# Designing a minibinder against a bacterial DUF3800 protein

A tryptophan, with the broadest ring system of any amino acid, sits in a helical stretch of the target, a bacterial DUF3800 domain-containing protein. The binder is a helical miniprotein of 89 residues.

Target sequence: MILYLDESGDLGFEFSDPYRRGGSSRYLTIAFLLIDRNKKHLTKRIVKKIYKHERVPSHIELKGNKVSPEGLKFFSNKVVDLLSKYQTTKISTITVKKQNVQKHIRKDHNKLYNYMIKLSLEDICPDIRLLSFIPDPRSIKVKSGDSLINYLQTVVWLELNKKTHIEEVKQESHSSLNLQFVDYIAHIIWSNYEDNNQTKGYSILQSHIIDKQLFF

Starting binder sequence: GITMKELLNKMVKIVKDFAKDDKEGRKAVIKTFKGYMNKVFFEKIEKAKKKYKKKGTPEGEKKFFKALDKIQKKTKEYLKEFKEAVKKL

A model of the two together, with the target as the first chain:
């Protein structure tokens, strides 16, 4: 199985200015897609349908924050249809309220980020032989380096008592579509908390995914 | 390098000499031991991958996962042994 990861928001703790006016986001959301290798084309097809719905050429990266509210509603409905058909496919999010993070933790972005991933693995890690981990290359996880994979392997083996080996896959030429899928999930969930977003995407998805809250 | 048994004995001695009556110090040494142990076993995982997955055959993959099972079992055994040795101090 494959685990894709992306986030929305930042790890800054500068709240004196609004997020879009030089300040940090108040929330950070990490989103995960757990999917079988032989089903990864299904989520890619959903992203391609979003490109068609939004009339965006396939060579342009379409970020979740650029998808119309109607497009995000369409996406969310397609995701729910997929999840209803394929019980081994799982979507998980974890959102931290950064204003409630204790000051001693704020100095170590990697510790908070790694802890959020650990909590999500506790919910979704399958008991299988191999889990391929594919983070967005621009994610905060990439800046953490190999120490994250070692940490997560320790968690899976010693805390979750599962046989699963975690292997980071650094190259997947078509992973951008499934990373865009996860980007759309992260954006929908994050914008509900950060912007009180009025799209129906969140309300459609919420009961069909794990929507974990940290330090609310 | 150092064997896992040698590392275990060294880290128990550190607790005995410097953190015997310090609950937070014991937690820190246990966390440090987990970190070193994971590095040692991660290197063994990479060696097993090179040895058994190089050809990409089903037989190689089966041997790789058998090697992983042994590494995982030893990891759990060493962690348990370390915690018990520290508890007895």
């Amino acid at each position: 199985m494959i685990l894709y990861l992306d986030e929305s928001g930042d790890l800054g703790f500068e709240f004196s200015d609004p997020y879009r006016r030089g300040g940090s986001s108040r929330y950070l959301t990490i989103a995960f897609l757990l999917i079988d290798r032989n089903k990864k084309h299904l989520t890619k097809r959903i992203v391609k349908k979003i490109y068609k719905h939004e009339r965006v050429p396939s060579h342009i990266e379409l970020k979740g924050n650029k998808v119309s509210p109607e497009g995000l509603k369409f996406f969310s409905n397609k995701v729910v249809d997929l999840l209803s058909k394929y019980q081994t496919t799982k979507i998980s999010t974890i959102t931290v309220k950064k204003q409630n993070v204790q000051k001693h933790i704020r100095k170590d972005h990697n510790k908070l980020y790694n802890y959020m991933i650990k909590l999500s693995l506790e919910d979704i890690c399958p008991d299988i032989r191999l889990l391929s981990f594919i983070p967005d290359p621009r994610s905060i996880k990439v800046k953490s380096g190999d120490s994250l994979i070692n940490y997560l392997q320790t968690v899976v083996w010693l805390e979750l008592n599962k046989k699963t080996h975690i292997e980071e896959v650094k190259q997947e030429s078509h992973s951008s579509l499934n990373l865009q899928f996860v980007d759309y999930i992260a954006h929908i969930i994050w914008s509900n908390y950060e912007d009180n977003n009025q799209t129906k995407g969140y309300s459609i998805l919420q009961s069909h995914i794990i929507d974990k809250q940290l330090f609310f | 390098g150092i064997t896992m048994k040698e590392l275990l004995n060294k880290m128990v001695k550190i607790v005995k000499d410097f953190a015997k009556d310090d609950k937070e110090g014991r937690k820190a040494v246990i966390k440090t031991f987990k970190g070193y142990m994971n590095k040692v076993f991660f290197e063994k995982i990479e060696k097993a991958k090179k040895k058994y997955k190089k050809k990409g055959t089903p037989e190689g993959e089966k041997k790789f996962f058998k090697a992983l099972d042994k590494i995982q079992k030893k990891t759990k055994e060493y962690l348990k042994e370390f915690k018990e040795a520290v508890k007895k101090l």

All structures and effects described here are predicted by computer and judged at the interface, with none measured in the laboratory. Each candidate is made from the baseline, the best design so far, and compared with it. Mutations are always in the binder. The first baseline is the starting design, which cannot be placed reliably on the target.

## Candidate 1

Q: What does F42Y, in the binder's second helix, do?

A: The predicted effect is neutral, and the baseline stays. Tyrosine adds a hydroxyl to the aromatic ring, but neither version settles into a dependable position on the target, so there are no contacts to compare.

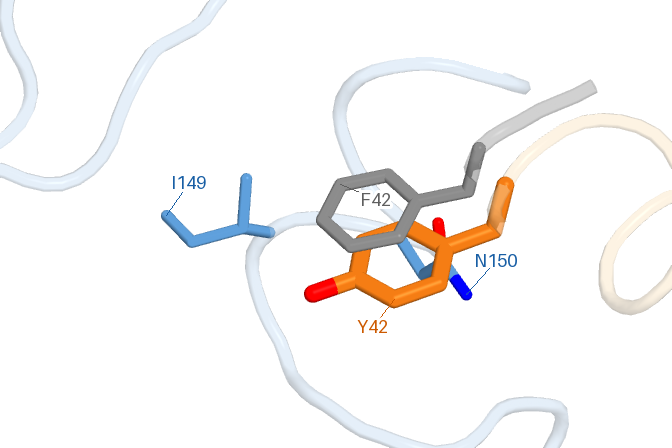
F42Y is shown with target Ile149 and Asn150, with the old side chain in gray, the new one in orange and target residues in blue. Here and below, any dashes link polar atoms that lie close in one sampled model; some don't hold up in repeat predictions, and the text doesn't count them.

## Candidate 2

Q: How does the binder fare with I45N in the second helix and L68M in the third?

A: It underperforms in silico, and both mutations are dropped. Asparagine puts a polar amide in place of a hydrocarbon, while methionine is more flexible than leucine. The binder's placement is uncertain before and after, so contacts cannot explain the decline or assign it to either mutation.

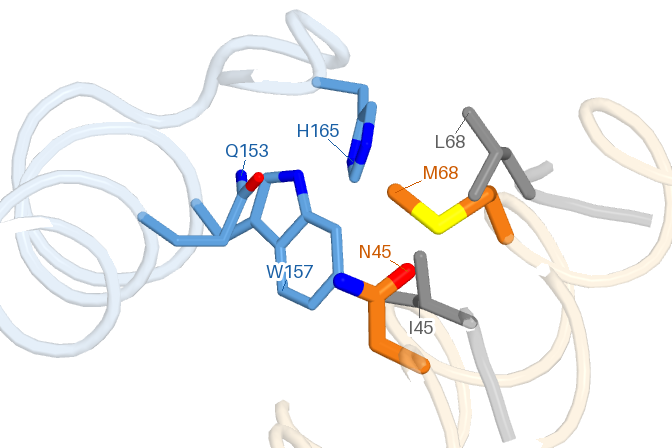
L68M and I45N are shown with target Gln153, Trp157 and His165.

## Candidate 3

Q: What happens when F42Y is combined with I71V and T75L in the third helix?

A: The result is essentially unchanged in silico, and none is kept. Valine shortens one side chain and leucine makes another larger and more hydrophobic, yet the model still finds no trustworthy arrangement of the two proteins.

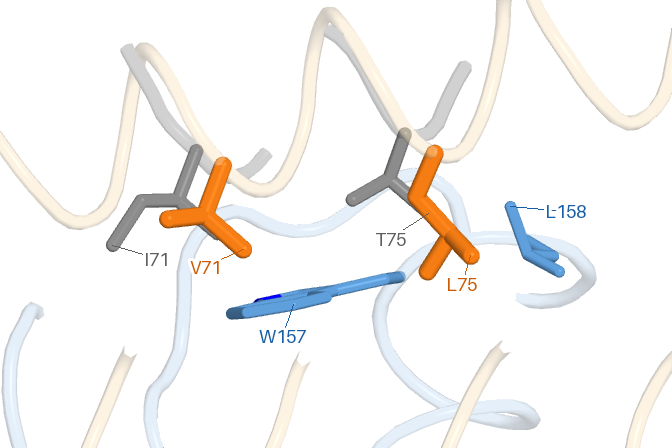
T75L and I71V are shown with target Trp157 and Leu158.

## Candidate 4

Q: What follows from Q72R in the third helix?

A: The predicted effect is positive, and Q72R enters the baseline. With glutamine the binder has no reliable placement. With arginine it has one, in which Arg72 lies against the target's Trp157 and Lys163.

Arginine is long and ends in a flat, positively charged group that can associate favorably with an aromatic ring. That may be how it helps locate the binder beside the tryptophan.

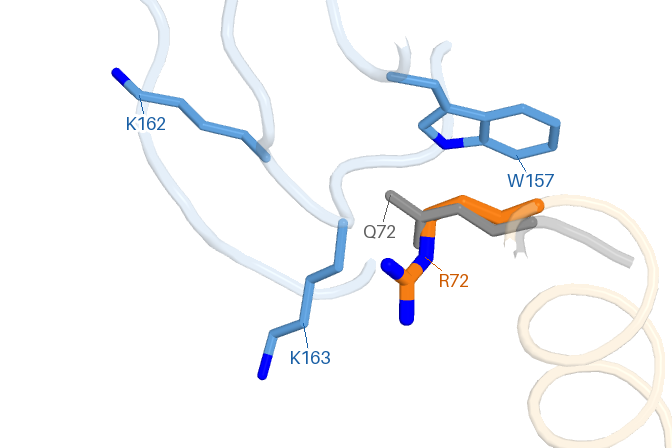
Q72R is shown with target Trp157, Lys162 and Lys163.

## Candidate 5

Q: What is the effect of N38R in the second helix together with L79Y in the third?

A: The pair is expected to help, and both are carried forward. The partners stay the same: binder Arg38 rests on target Asn150 and Thr154, as asparagine did, and binder Tyr79 meets target Leu158, as leucine did. The larger side chains may cover these surfaces more fully, but the gain cannot be divided between them.

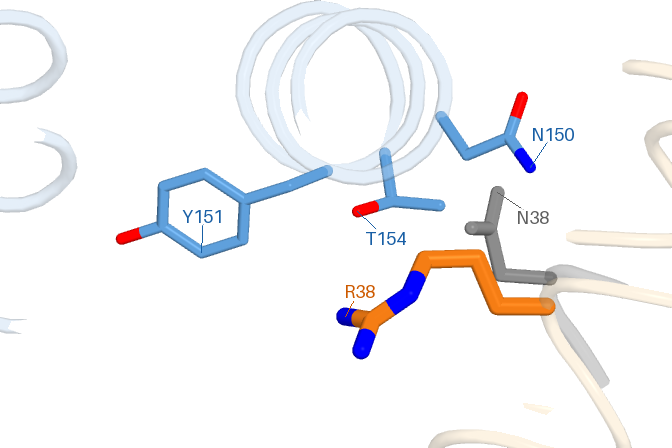
N38R is shown with target Asn150, Tyr151 and Thr154.

## Candidate 6

Q: How does I45Y, in the second helix, compare with the baseline?

A: Predicted affinity is far lower, and the mutation is rejected. The binder's Ile45 sits against target Trp157, whereas with tyrosine the whole placement becomes unreliable again. A plausible reading is that this spot suits a compact hydrophobic side chain and cannot accommodate a long, rigid ring.

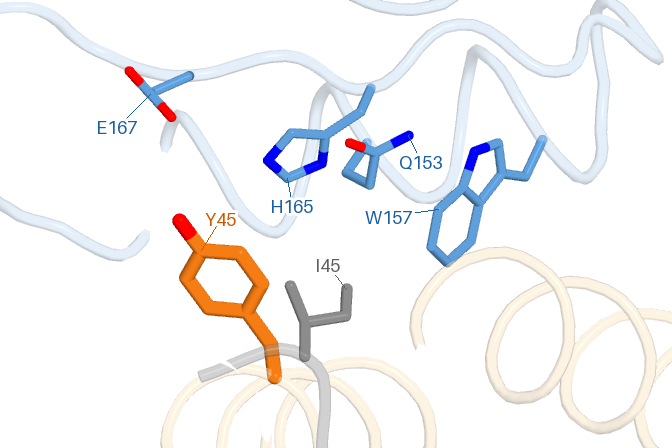
I45Y is shown with target Gln153, Trp157, His165 and Glu167.

## Candidate 7

Q: What does the second-helix mutation G35Y do?

A: It makes little predicted difference, so the baseline stands. The binder's Gly35 has no lasting contact with the target, and tyrosine only grazes target Asp146. The position seems to lie at the rim of the interface, where a large ring fits but finds little to do.

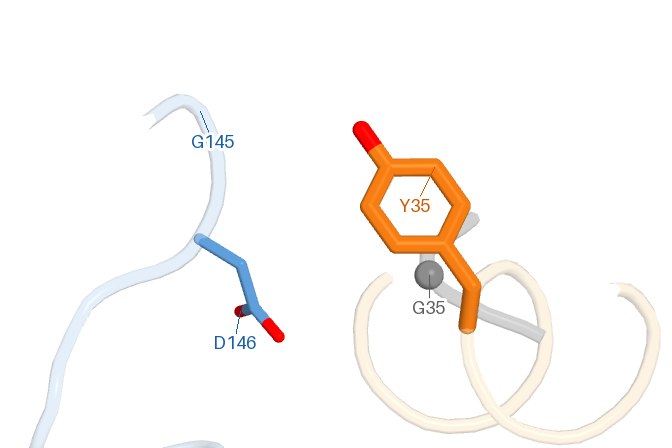
G35Y is shown with target Gly145 and Asp146.

## Candidate 8

Q: What happens with Y79V in the third helix?

A: This candidate underperforms in silico, so Tyr79 stays. Valine still touches target Leu158, and binder Ile45 gains a contact with target His165. The contacts alone do not explain the loss, though valine presumably covers less of the leucine, and its branching close to the backbone is less favorable in a helix.

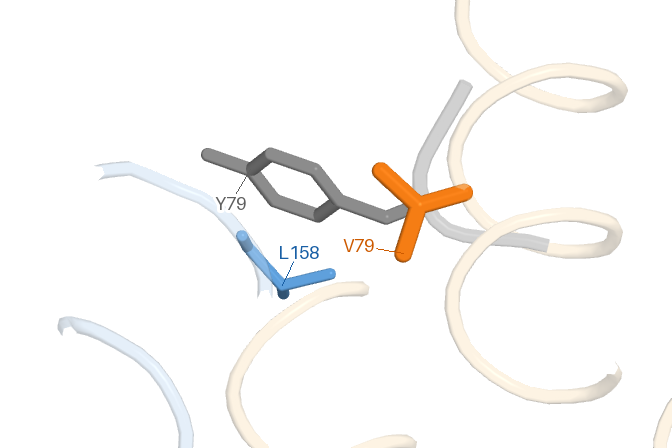
Y79V is shown with target Leu158.

## Candidate 9

Q: How do R38S and Y79M perform together?

A: They are about level with the baseline in silico and are not adopted. Binder Ser38 hydrogen-bonds to target Thr154, replacing arginine's packing against Asn150 and Thr154. Met79 fails to keep tyrosine's contact with target Leu158, and the binder's Lys76 loses that partner too.

Meanwhile, binder Lys34 and Phe41 both come to rest on Thr154, and Lys34 forms a salt bridge with target Glu159. Gains along the second helix may offset losses along the third.

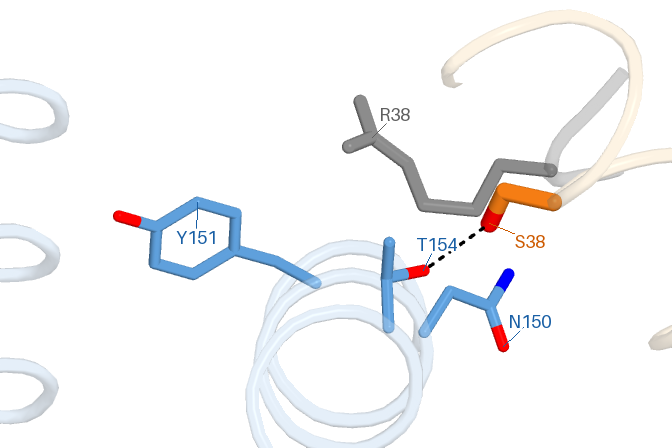
R38S is shown with target Asn150, Tyr151 and Thr154.

## Candidate 10

Q: What comes of K27F and K49R in the second helix, with F65Y in the third?

A: The predicted effect is negative, and all three are discarded. Binder position 27 stays clear of the target with either residue, and position 65 leans on target Arg129 with either ring. Where Lys49 only brushes target Glu167, arginine lies against it, forms a salt bridge with it and hydrogen-bonds to His165.

These contacts look favorable and do not account for the decline. A richer interface on paper need not make a better design.

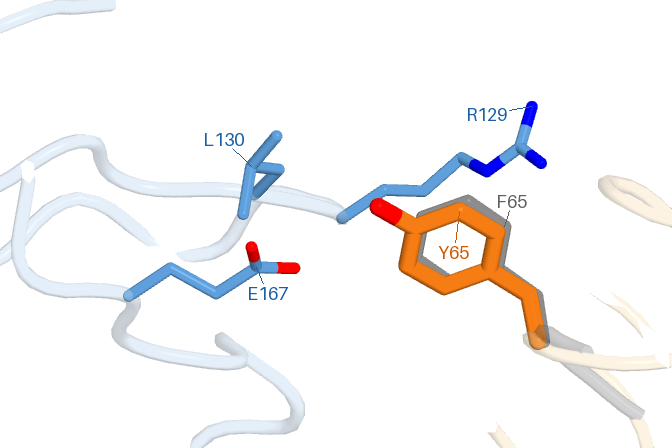
F65Y is shown with target Arg129, Leu130 and Glu167.

## Candidate 11

Q: What does G35Y do when paired with F41I, also in the second helix?

A: Predicted affinity is higher, and both mutations join the baseline. Binder Phe41 has no persistent target contact, but Ile41 nestles against Trp157, and binder Met37 now reaches target Leu158. Tyr35 again only skims Asp146.

Since G35Y alone was neutral on this same baseline, F41I is the likely source of the gain. A compact, branched side chain may fit beside the tryptophan better than a phenyl ring.

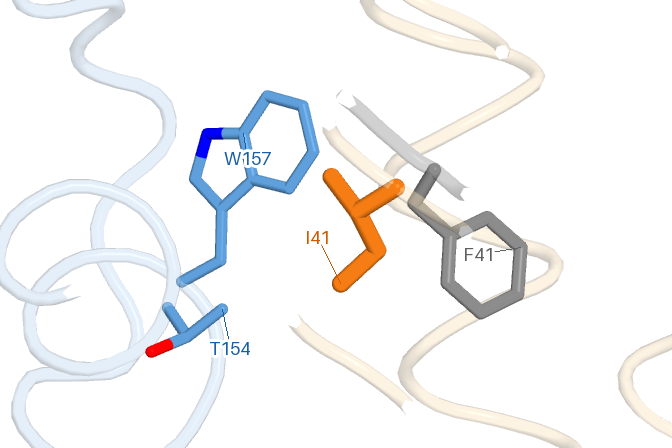
F41I is shown with target Thr154 and Trp157.

## Candidate 12

Q: How does the combination of K31E, R38G and I71V fare?

A: It outperforms the baseline in silico, and all three are kept. Binder position 31 swaps one like-charge neighbor for another: lysine is near target Lys111, and glutamate is near target Glu159. Arg38 has a salt bridge to target Asp146 and lies across Asn150, Tyr151 and Thr154, while glycine just brushes Asn150 and Thr154. Val71 keeps isoleucine's contact with Trp157.

Elsewhere, binder Lys34 ends up near the similarly charged target Lys118, Met37 leaves Leu158, and binder Lys53 loses its salt bridge to Glu167. The contacts do not explain the improvement, and no single mutation can be credited.

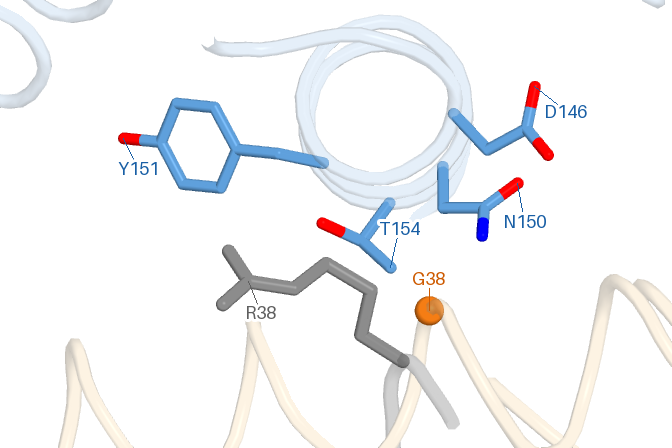
R38G is shown with target Asp146, Asn150, Tyr151 and Thr154.

## Candidate 13

Q: What is the effect of Y79R?

A: It is expected to hurt, and tyrosine is retained. Arginine keeps the contact with target Leu158 and adds a hydrogen bond to its backbone. However, binder Lys34 loses its salt bridge with Glu159, while also moving away from Lys118. That lost bridge may contribute, and a flexible, charged side chain may be a poorer cover for leucine than an aromatic ring.

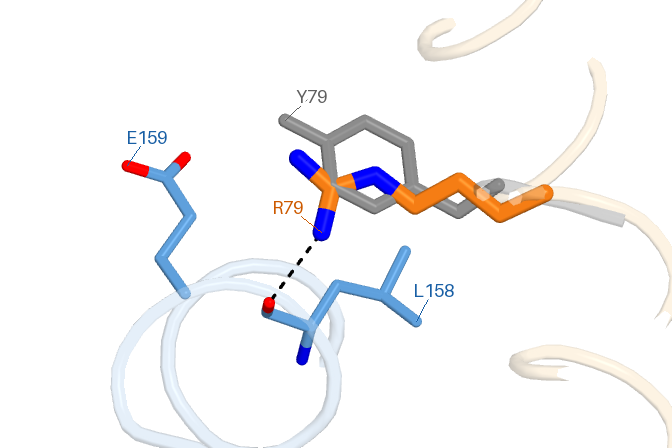
Y79R is shown with target Leu158 and Glu159.

## Candidate 14

Q: What does F65Y do on its own?

A: Predicted affinity is about the same, and the baseline is unchanged. Either ring rests on target Arg129, although the neighboring binder Phe64 loses touch with His165. The hydroxyl appears to add little. This hints that K27F or K49R lay behind the decline in candidate 10, though the baseline was different then.

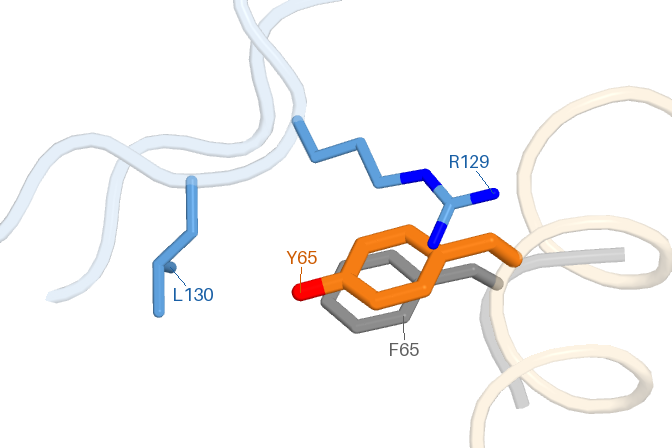
F65Y is shown with target Arg129 and Leu130.

## Candidate 15

Q: How does M37T, in the second helix, compare?

A: No clear effect is predicted, so Met37 remains. Threonine sits more fully against target Thr154, which methionine only skims. The closer contact brings no evident benefit, suggesting some tolerance at this position.

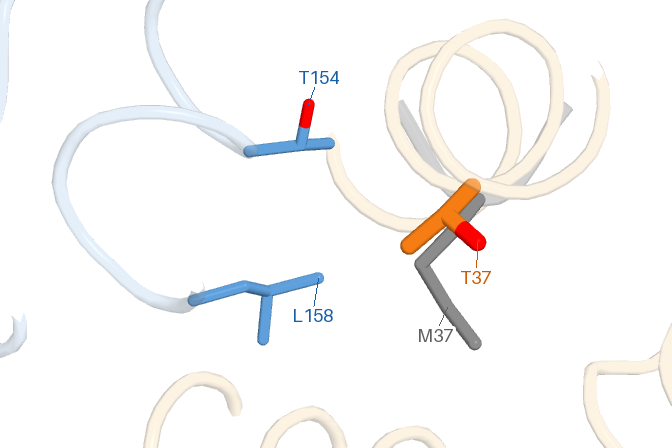
M37T is shown with target Thr154 and Leu158.

## Candidate 16

Q: What follows from E31A, I45V and R72K together?

A: The predicted effect is strongly negative, and the set is rejected. Binder Ala31 escapes the like charge of target Glu159 but makes no stable contact. Val45 still meets His165, as isoleucine does. Lys72 keeps Trp157 but lacks arginine's contact with Lys163. Binder Phe64 also loses His165, and Lys34 moves away from Lys118.

Lysine preserves arginine's charge without its flat end, and valine offers less surface than isoleucine. Either might loosen the fit, but none of the three mutations is tested alone.

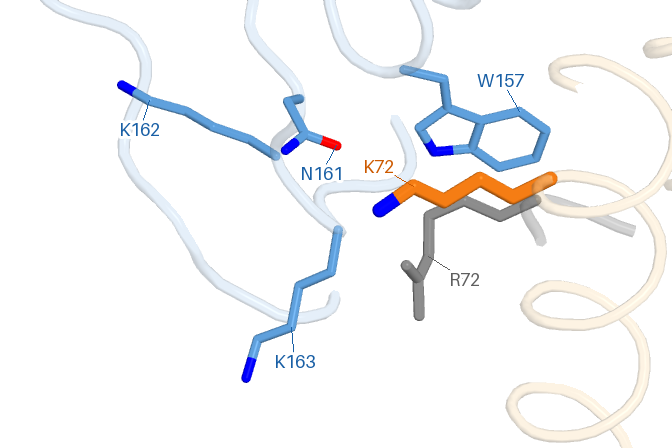
R72K is shown with target Trp157, Asn161, Lys162 and Lys163.

## Candidate 17

Q: What does K34L, in the second helix, do?

A: It is expected to help and is carried forward. The binder's Lys34 forms a salt bridge with target Glu159 but sits near the positive Lys118. Leucine gives up the bridge and instead settles among Tyr151, Thr154, Leu158 and Glu159, with a backbone hydrogen bond to Thr154. Binder Ile41 also gains Thr154, and Tyr79 now hydrogen-bonds to Glu159.

The likely lesson is that filling this partly hydrophobic patch and removing a repulsion are together worth more than the salt bridge.

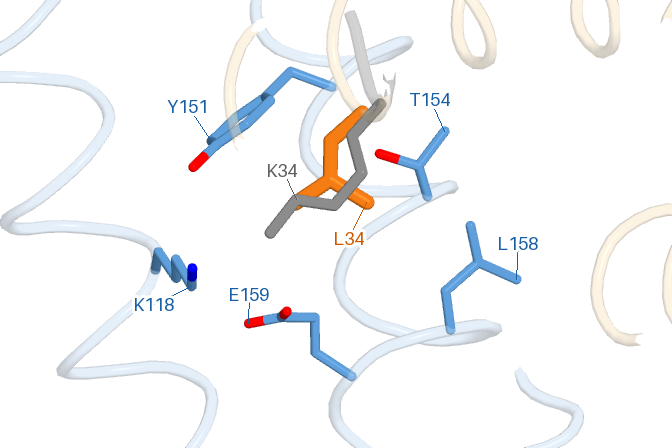
K34L is shown with target Lys118, Tyr151, Thr154, Leu158 and Glu159.

## The resulting design

Candidate 17 is the best overall. It far outperforms the starting design in silico, and its interface is predicted with confidence. Relative to the start, it carries K31E, K34L, G35Y, N38G, F41I, I71V, Q72R and L79Y.

Final binder sequence: GITMKELLNKMVKIVKDFAKDDKEGRKAVIETFLYYMGKVIFEKIEKAKKKYKKKGTPEGEKKFFKALDKVRKKTKEYYKEFKEAVKKL

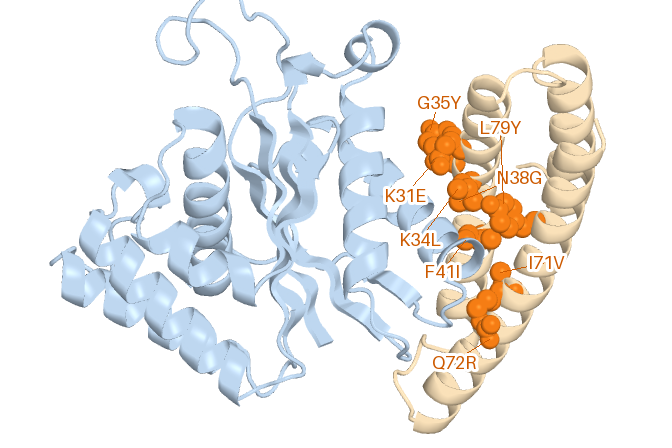
The whole final complex is shown with the target in pale blue, the binder in pale orange and the side chains that differ from the start as orange spheres.

## What this target wants from a binder

The predictions favor a binder whose second and third helices gather around the target's Trp157. Compact hydrophobic side chains suit binder positions 41, 45 and 71, and arginine suits position 72, where it spans Trp157 and Lys163. Along the same target helix, leucine is favored at binder position 34, against Tyr151, Thr154 and Leu158. So is tyrosine at 79, which covers Leu158 alongside Thr75 and Lys76 and hydrogen-bonds to Glu159.

Other contacts in the final model are less well tested. Binder Ile45, Phe64 and Leu68 meet target His165, Phe42 meets Asn150, and Phe65 meets Arg129. Binder Lys49 pairs with Glu167, while Glu31 now forms a salt bridge with Lys118 and a hydrogen bond to Tyr151. Binder positions 35, 37 and 38 appear more forgiving.

The predictions argue against tyrosine at binder position 45, valine or arginine at 79, and lysine at 34, near the target's Lys118. Replacing Arg72 or shortening Ile45 also calls for caution, although those changes were tested only in combination. Overall, they favor a close hydrophobic fit around Trp157 and Leu158 over simply adding salt bridges and hydrogen bonds.